The target is a bacterial dTDP-4-dehydrorhamnose 3,5-epimerase, with this sequence: MNEVLLEGVVITLLKEIFDPKGSVLHMIRVDDPEYKGFGECYFSEVNPGSIKAWKFHKKQTQNFTVPLGKIKLVLFDNREDSKTKGKVQEIILGRPGYYRRVKIPPRIWYGFTCVSDDKAFVVNFTDTPHDPTESERLPEYDPFVPFNWNQ

The starting design is an 84-residue minibinder: QTILEAIEGYMEFFEDLVKELITAIEKYEKVREQLANSSGSQSQKLKQEIELLTEYIIVLIQLIVELVEIIIELEEQYIEQLQQ

Predicted complex (target, then binder):
């Protein structure tokens, strides 16, 4: 249950163009306000019930979509000058019915779990290429993030 | 996925957004009551929370409106599909 949208996080409802042979799913365009340049685009699979957490980027922006399956994306804001510092946000992404793009600004902790019966297929479009010197990780049950995957 | 499955999914999302909107409004009302009985630094924190809740309520309403438009468009596509 969310009480706020974290500062700088943007949720964009995306077009699904239905076709009996298979739908066209929009992701991101160069003329979208959220586009900040191309760094890389990669796919991440997550098996049912599996957790991928926690990630943090000092400089990189993430843009997530989930064209297959569903995830629960969890965000934690610990930025000193943020008006949403200390807040956690949970976002369902995927299909059917929750097809949207989430822009995650730098310095937000994030993780996700697959909540669909089959694996989820997560697409991440970033504004800079992978650079391990600007990223950090924490174990998924680390108490630094005030969220418990078992609740 | 079929059009019907998409419509059912977006209806579930609509229900989720309405529940979240009701919860946010209830929280907003509670925080306003707390502010009326507060002073000093407590008042400042409650004012900030009211601002965040107001922004969130506006975003939820905008998402609900967009979602209704998506559902209507899918229903029209489904009716067209049945006529073929």
């Amino acid at each position: 249950m969310n009480e706020v949208l974290l500062e700088g996080v943007v949720i964009t409802l995306l077009k699904e163009i239905f076709d009996p042979k298979g739908s066209v799913l929009h992701m991101i365009r160069v003329d979208d306000p959220e586009y900040k340049g191309f760094g890389e685009c990669y796919f991440s699979e997550v098996n049912p019930g599996s957790i991928k957490a926690w990630k943090f980027h000092k400089k990189q922006t993430q843009n997530f979509t989930v064209p297959l399956g569903k995830i629960k994306l969890v965000l934690f804001d610990n930025r000193e000058d943020s008006k949403t510092k200390g807040k956690v946000q949970e976002i369902i992404l995927g299909r059917p019915g929750y097809y949207r793009r989430v822009k995650i600004p730098p310095r937000i902790w994030y993780g996700f779990t697959c909540v669909s019966d089959d694996k989820a297929f997560v697409v991440n479009f970033t504004d800079t290429p992978h650079d391990p010197t600007e990223s950090e990780r924490l174990p998924e049950y680390d108490p630094f993030v005030p969220f418990n995957w078992n609740q | 996925q079929t059009i019907l499955e998409a419509i059912e999914g977006y209806m579930e999302f609509f229900e989720d957004l309405v529940k979240e909107l009701i919860t946010a409004i209830e929280k907003y009302e509670k925080v306003r009551e707390q502010l009326a009985n507060s002073s000093g630094s407590q008042s400042q924190k409650l004012k900030q929370e009211i601002e965040l809740l107001t922004e969130y309520i506006i975003v939820l309403i905008q998402l609900i409106v967009e979602l209704v438009e998506i559902i209507i468009e899918l229903e029209e596509q489904y009716i067209e599909q049945l006529q073929q």

The site on the target includes strand residues I11, L13, K70 and R100, the N-terminal stretch M1 to L5, and loops bearing E16, F18, K83, T84 and R95 to Y99. The binder meets it with two helices and a short N-terminal loop. All structures and effects described here are computed, not measured.

Each trial edits the template, meaning the best design so far, and is compared with it. The template changes only when a trial improves on it.

## Trial 1: L52D

What happens when L52, in the binder's second helix, becomes aspartate?

Result: Predicted affinity falls. Leucine rests against target K83 and T84, whereas aspartate only grazes K83 and forms no salt bridge with it. Polar contacts appear elsewhere, but apparently do not make up for the lost nonpolar packing.

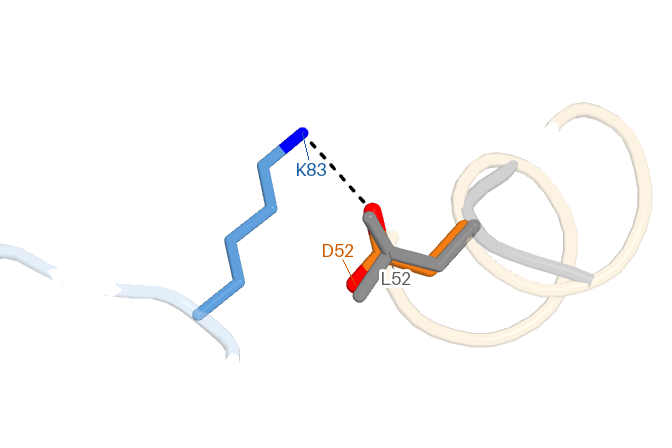
L52D near target K83, with the old binder laid onto the new pose; the old side chain is gray, the new one orange and target residues blue. Here and below, any dashes link polar atoms that lie close in one sampled model; the description keeps to bonds found in a majority of the models.

## Trial 2: T2S and F13I

How does the binder fare with T2S in its N-terminal loop and F13I in its first helix?

Result: It is a much poorer predicted binder, with no reliable placement on the target. T2 only brushes target F18, while F13 lies against target L13, Y98 and R100. Losing the ring is the likelier cause, though the edits are not separated.

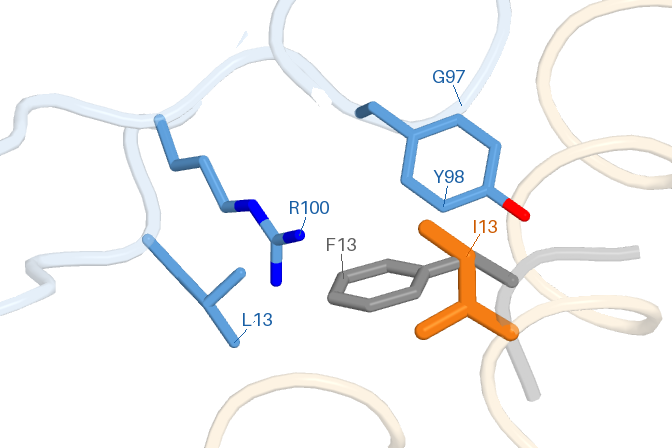
F13I with target L13, G97, Y98 and R100.

## Trial 3: E5R and L52F

What follows from a charge reversal in the first helix, E5R, together with L52F?

Result: The modelled interaction gets weaker, and the pose becomes uncertain. E5 has only marginal contact with target P96. Phenylalanine may be too bulky for the space by target K83 and T84, but the new arginine could also be responsible.

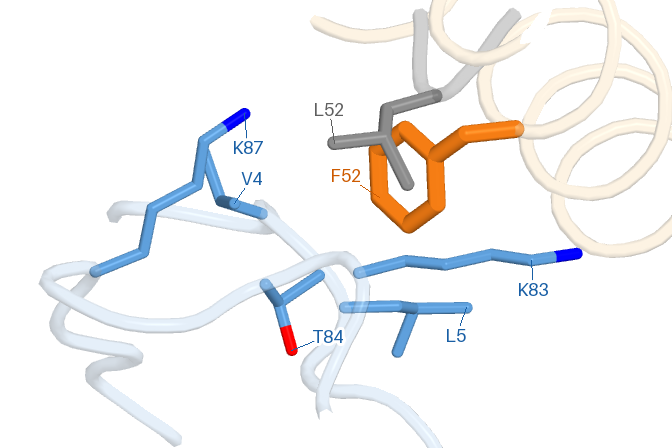
L52F with target V4, L5, K83, T84 and K87.

## Trial 4: L52T and L63K

What if two leucines of the second helix turn polar, through L52T and L63K?

Result: The pair is predicted to weaken binding greatly, leaving no dependable pose. Threonine offers less nonpolar surface to target K83 and T84, and lysine puts a charge where L63 meets target L13. Either could be costly.

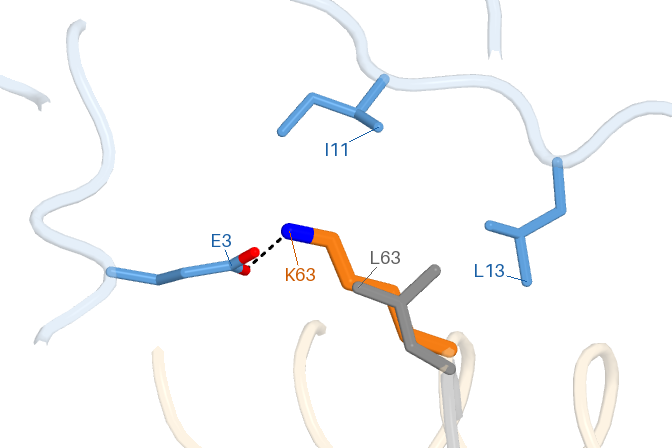
L63K with target E3, I11 and L13.

## Trial 5: E20K, T23F and Q77Y

What do E20K and T23F in the first helix do alongside Q77Y in the second?

Result: Predicted affinity is about unchanged. The new rings make fuller contact, F23 with target M1 and Y77 with target F18. K20 lies against target E3 but lacks the hydrogen bond that E20 makes to the backbone of target N2. With other contacts shifting too, gains and losses may cancel.

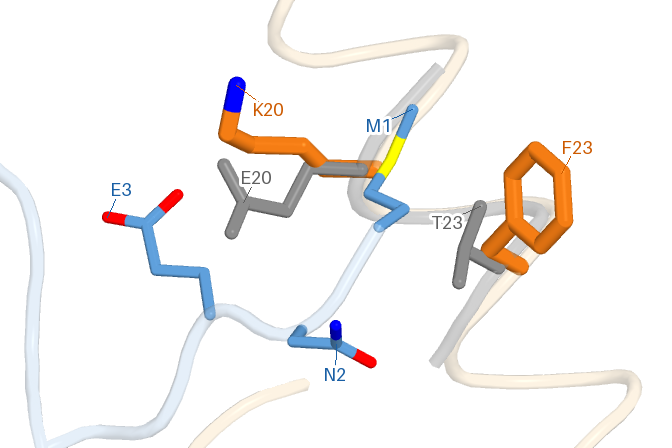
E20K and T23F with target M1, N2 and E3.

## Trial 6: Q1E and E66D

How does the binder respond to Q1E at its tip and E66D in its second helix?

Result: The modelled interaction stays much the same. E1 keeps the contacts with target R95 and P96 and adds a salt bridge to R95, but it also sits near the negative target E16, which may offset the attraction. D66 settles closer against target L13.

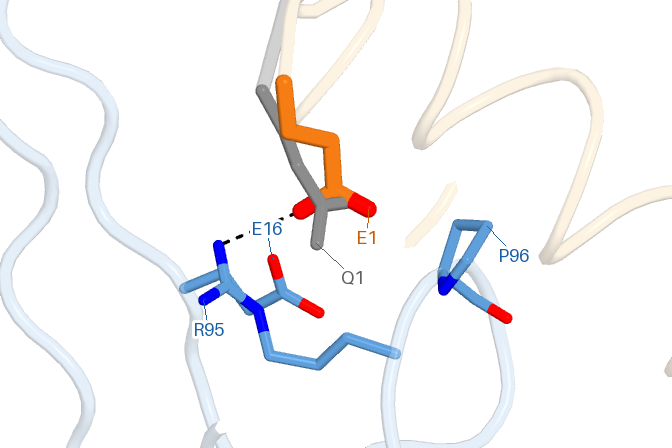
Q1E with target E16, R95 and P96.

## Trial 7: Q1M

What does methionine do at that same first position?

Result: Q1M is predicted to strengthen binding, and it enters the template. Like glutamine, methionine lies against target R95 and P96, and its nonpolar chain probably suits the proline ring and the arginine's hydrocarbon stem better. Binder E20 also gains contact with target M1.

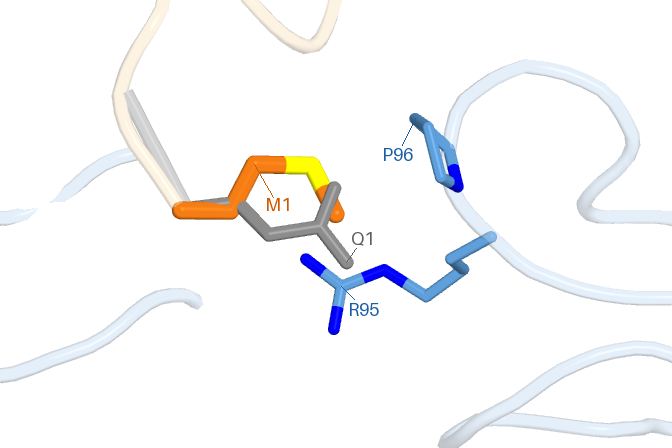
Q1M with target R95 and P96.

## Trial 8: D16M, K27N and L52T

What comes of combining D16M and K27N in the first helix with L52T?

Result: The combination is expected to hurt. M16 touches target Y98 but loses the aspartate's hydrogen bond to it. N27 turns a salt bridge with target E3 into a hydrogen bond. T52 only skims target K83, where leucine reaches V4, K83 and T84. Any of these losses could contribute.

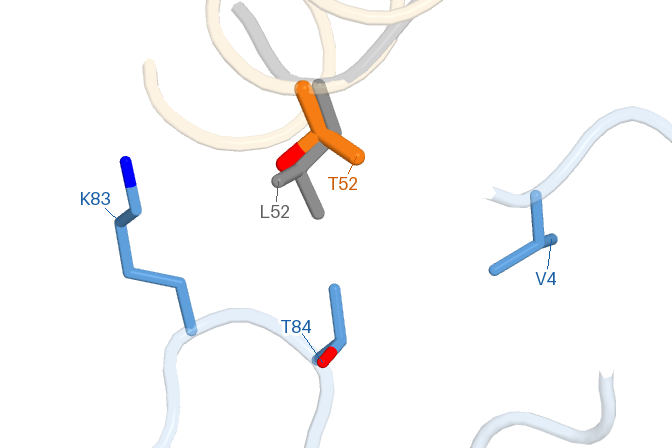
L52T with target V4, K83 and T84.

## Trial 9: G9A, Y10H and K27E

How do three edits in the first helix, G9A, Y10H and K27E, affect the design?

Result: Predicted affinity falls steeply, and no trustworthy pose emerges. Alanine adds bulk where G9 passes close to target P96, G97 and Y98. Histidine shortens a side chain that hydrogen-bonds to target E16. Glutamate replaces the salt-bridge partner of target E3 with a like charge. The blame cannot be divided.

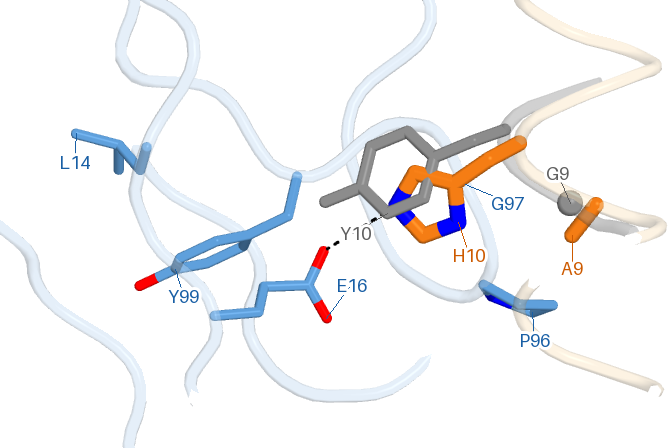
Y10H and G9A with target L14, E16, P96, G97 and Y99.

## Trial 10: F13V

What is the effect of F13V alone?

Result: The modelled interaction gets much weaker. Valine still touches target G97 and Y98 but no longer reaches target L13 or R100, and binder L63 loses target L13 too. A short, branched side chain seems unable to span this spot, which would also fit F13I.

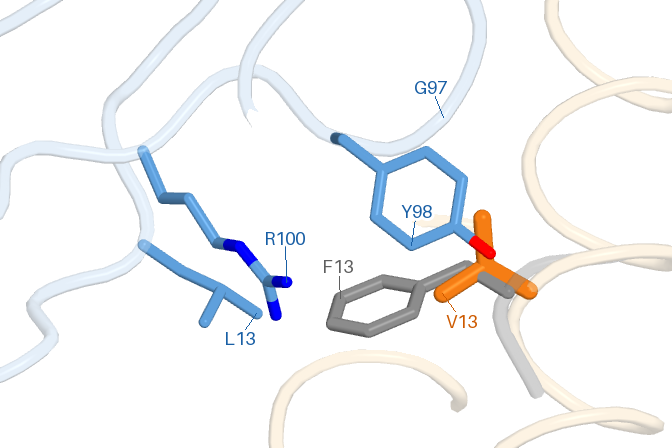
F13V with target L13, G97, Y98 and R100.

## Trial 11: A6N, L63A and L67F

What happens with A6N in the first helix plus L63A and L67F in the second?

Result: This is a far poorer predicted binder, and its placement is doubtful. In the template, A6 lies against target F18, L63 against target L13, and L67 at the fringe of L13. Trimming L63 may leave a gap, while the two larger residues may crowd the interface.

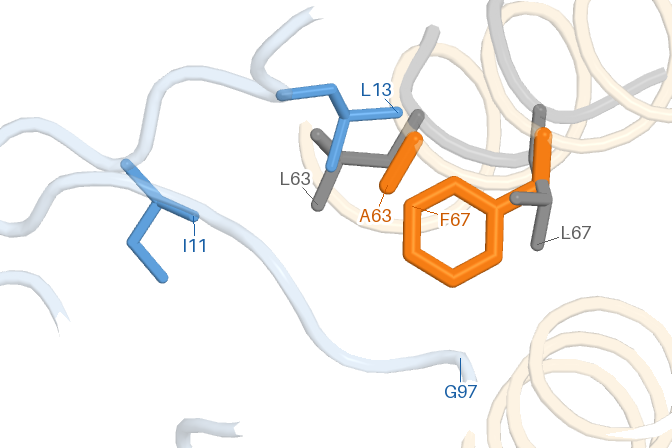
L63A and L67F with target I11, L13 and G97, the variant laid onto the earlier design's pose.

## Trial 12: T2M

What does methionine do in place of T2 in the binder's loop?

Result: Predicted affinity holds about level. Both side chains make only glancing contact with target F18, so this position seems to matter little. Binder E5 gains contact with target P96, to no clear effect.

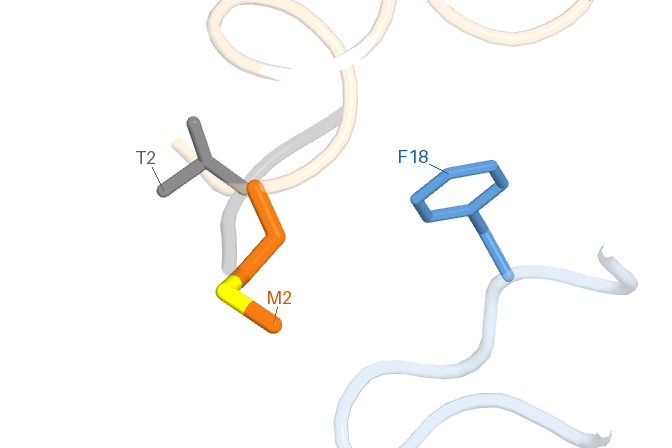
T2M with target F18.

## Trial 13: Y10H and E20I

How does Y10H fare when paired with E20I in the same helix?

Result: The pair is expected to hurt badly. H10 keeps the hydrogen bond to target E16 and the contact with G97, but no longer packs against E16. I20 touches target M1 and E3 but cannot make glutamate's hydrogen bond to the N2 backbone. Binder L52 and Y56 also lose contacts. Both trials containing Y10H go poorly, although neither isolates it.

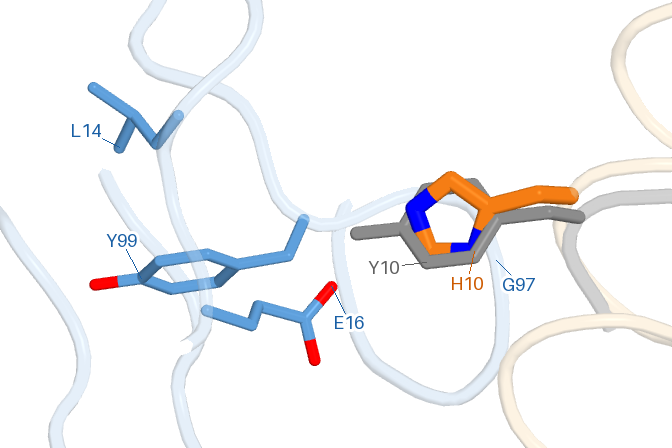
Y10H with target L14, E16, G97 and Y99.

## Trial 14: F13Q, T23S and L67V

What follows from F13Q and T23S in the first helix, with L67V in the second?

Result: Predicted affinity rises, and all three edits join the template. Q13 stays against target Y98 and hydrogen-bonds to R100 and the G97 backbone, while binder E12 gains a salt bridge with target K70. S23 still touches target M1, and V67 remains marginal to target L13. Glutamine has more reach than valine and an amide suited to these polar partners, making it a plausible but unproven source of the gain.

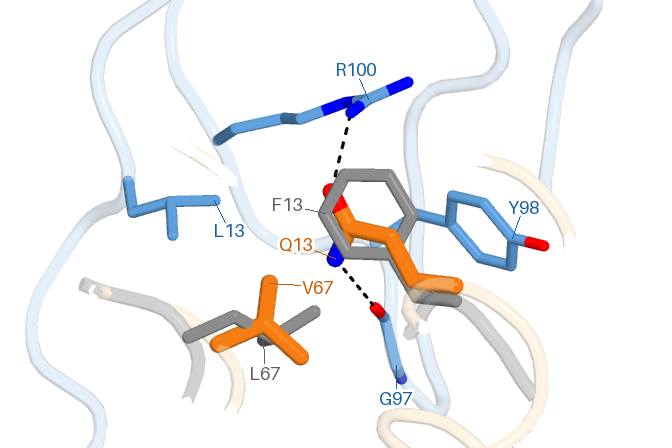
F13Q and L67V with target L13, G97, Y98 and R100.

## Trial 15: E12N and Q77N

What if each helix receives an asparagine, through E12N and Q77N?

Result: The modelled interaction scarcely changes. N12 loses the salt bridge with target K70 and most of the contact with Y98, and N77 drifts away from target F18. These contacts appear dispensable, perhaps because water competes for an exposed salt bridge.

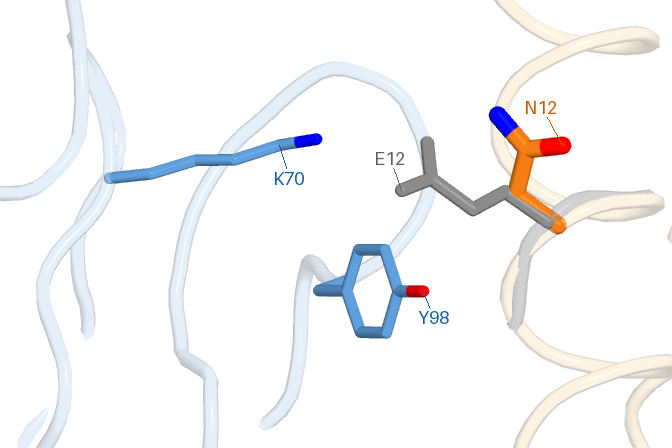
E12N with target K70 and Y98.

## Trial 16: M1W and G9I

How does the binder respond to larger side chains, M1W and G9I?

Result: They are predicted to weaken binding severely, and the pose is no longer reliable. Tryptophan may fit target R95 and P96 less well than flexible methionine. Isoleucine may push the helix away from target P96 to Y98, as alanine may have in trial 9, but position 9 is never changed alone.

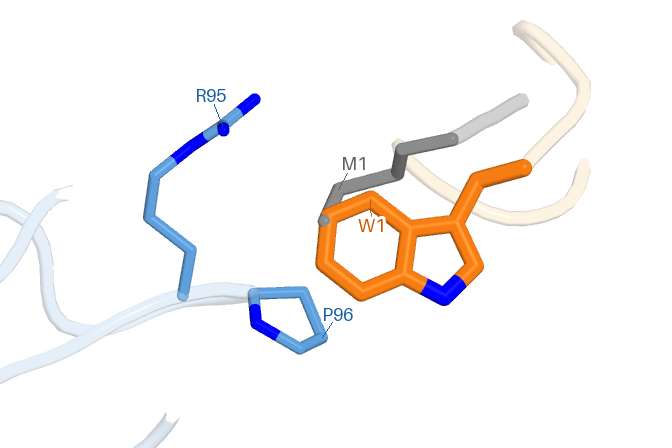
M1W with target R95 and P96.

## Trial 17: L52I

What happens when L52 becomes its isomer, isoleucine?

Result: It is about as good a predicted binder as the template, which keeps leucine. I52 retains target V4, K83 and T84, and binder L63 picks up target I11. Given the results with aspartate, threonine and phenylalanine, a medium-sized aliphatic residue seems to fit here.

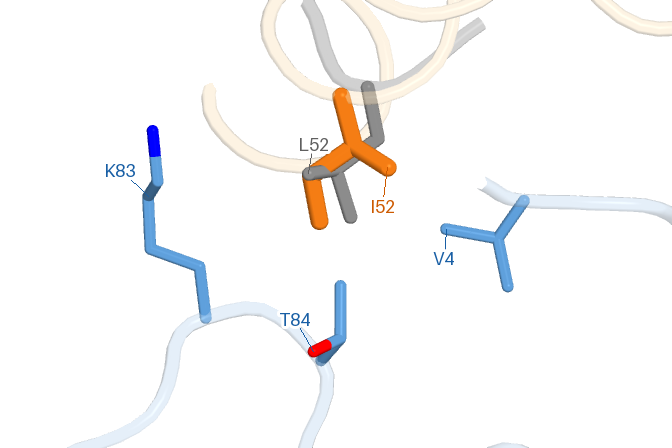
L52I with target V4, K83 and T84.

## Trial 18: A6G and S23Y

What do A6G and S23Y, both in the first helix, do together?

Result: The modelled interaction gets stronger, and both edits enter the template. Serine touches only target M1, whereas tyrosine covers M1 and E3 and hydrogen-bonds to E3. Position 6 trades a faint contact with target P96 for one with F18, and binder Y10 loses its packing against target E16. The tyrosine offers the clearer explanation, though it is not tested alone.

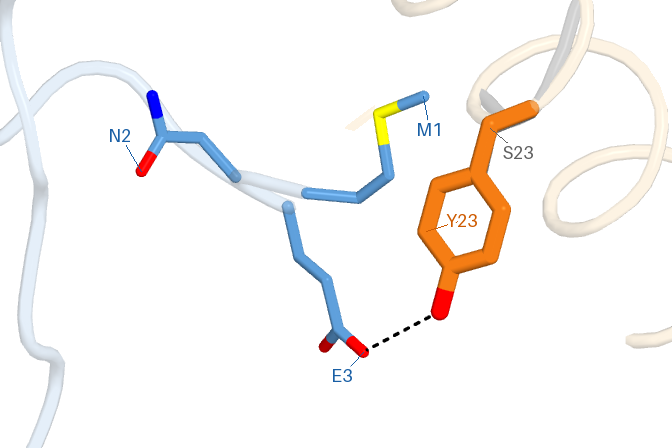
S23Y with target M1, N2 and E3.

## Trial 19: Q13R, D16E and E66P

What comes of Q13R and D16E in the first helix, with E66P in the second?

Result: Predicted affinity drops sharply, with no credible pose. Arginine brings a positive charge toward target R100, a hydrogen-bond partner of Q13. The longer glutamate may disturb the bond to target Y98, and proline may kink the helix where it meets target L13. Any of the three could be responsible.

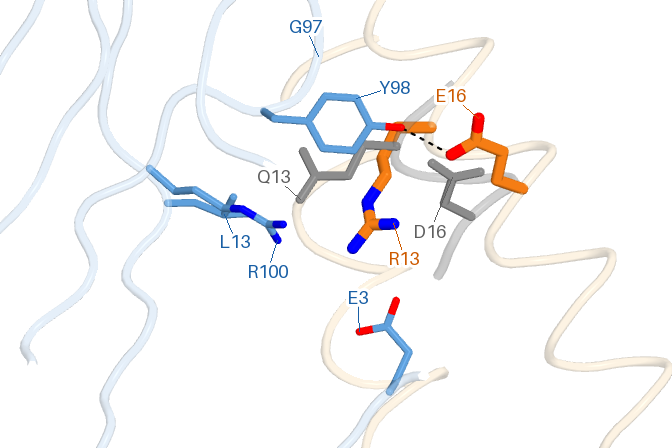
Q13R and D16E with target E3, L13, G97, Y98 and R100.

## What the target wants

The best design comes from trial 18 and carries Q1M, A6G, F13Q, T23Y and L67V. It is a far better predicted binder than the start, and its modelled interface is confident.

Its sequence is: MTILEGIEGYMEQFEDLVKELIYAIEKYEKVREQLANSSGSQSQKLKQEIELLTEYIIVLIQLIVEVVEIIIELEEQYIEQLQQ

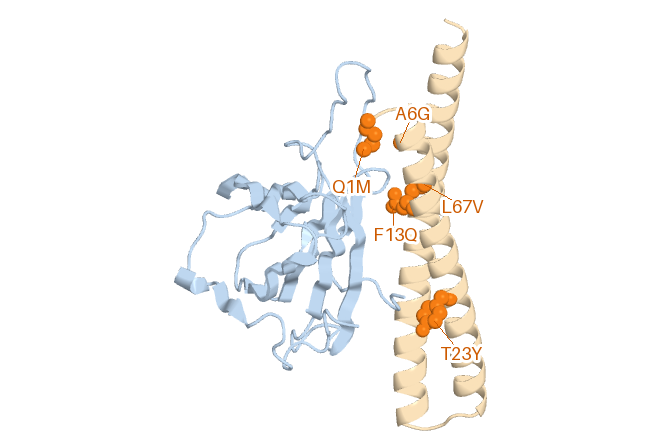
The final complex, with the target pale blue, the binder pale orange and side chains that differ from the start as orange spheres.

Along the binder's first helix, the predictions favor side chains that combine reach with hydrogen bonding: Y10 for target E16, Q13 for target G97 and R100, D16 for target Y98, and Y23 for target M1 and E3. Binder K27 supplies a positive partner for E3. At position 1, they favor flexible, nonpolar methionine against target F18, R95 and P96.

Along the second helix, they favor nonpolar packing, with leucine or isoleucine at 52 against target V4, K83 and T84, and leucine at 63 by target I11. Binder Y56 covers target N2 to L5, and I70 and L74 meet target L13 and F18, though these three positions go untested. Positions 2, 12 and 77 appear tolerant.

The clearest things to avoid are valine at 13 and aspartate at 52. Combined edits also argue, less firmly, against bulk at 9, histidine at 10, isoleucine or arginine at 13, a small or charged residue at 63, an acidic residue at 27 and proline within the second helix.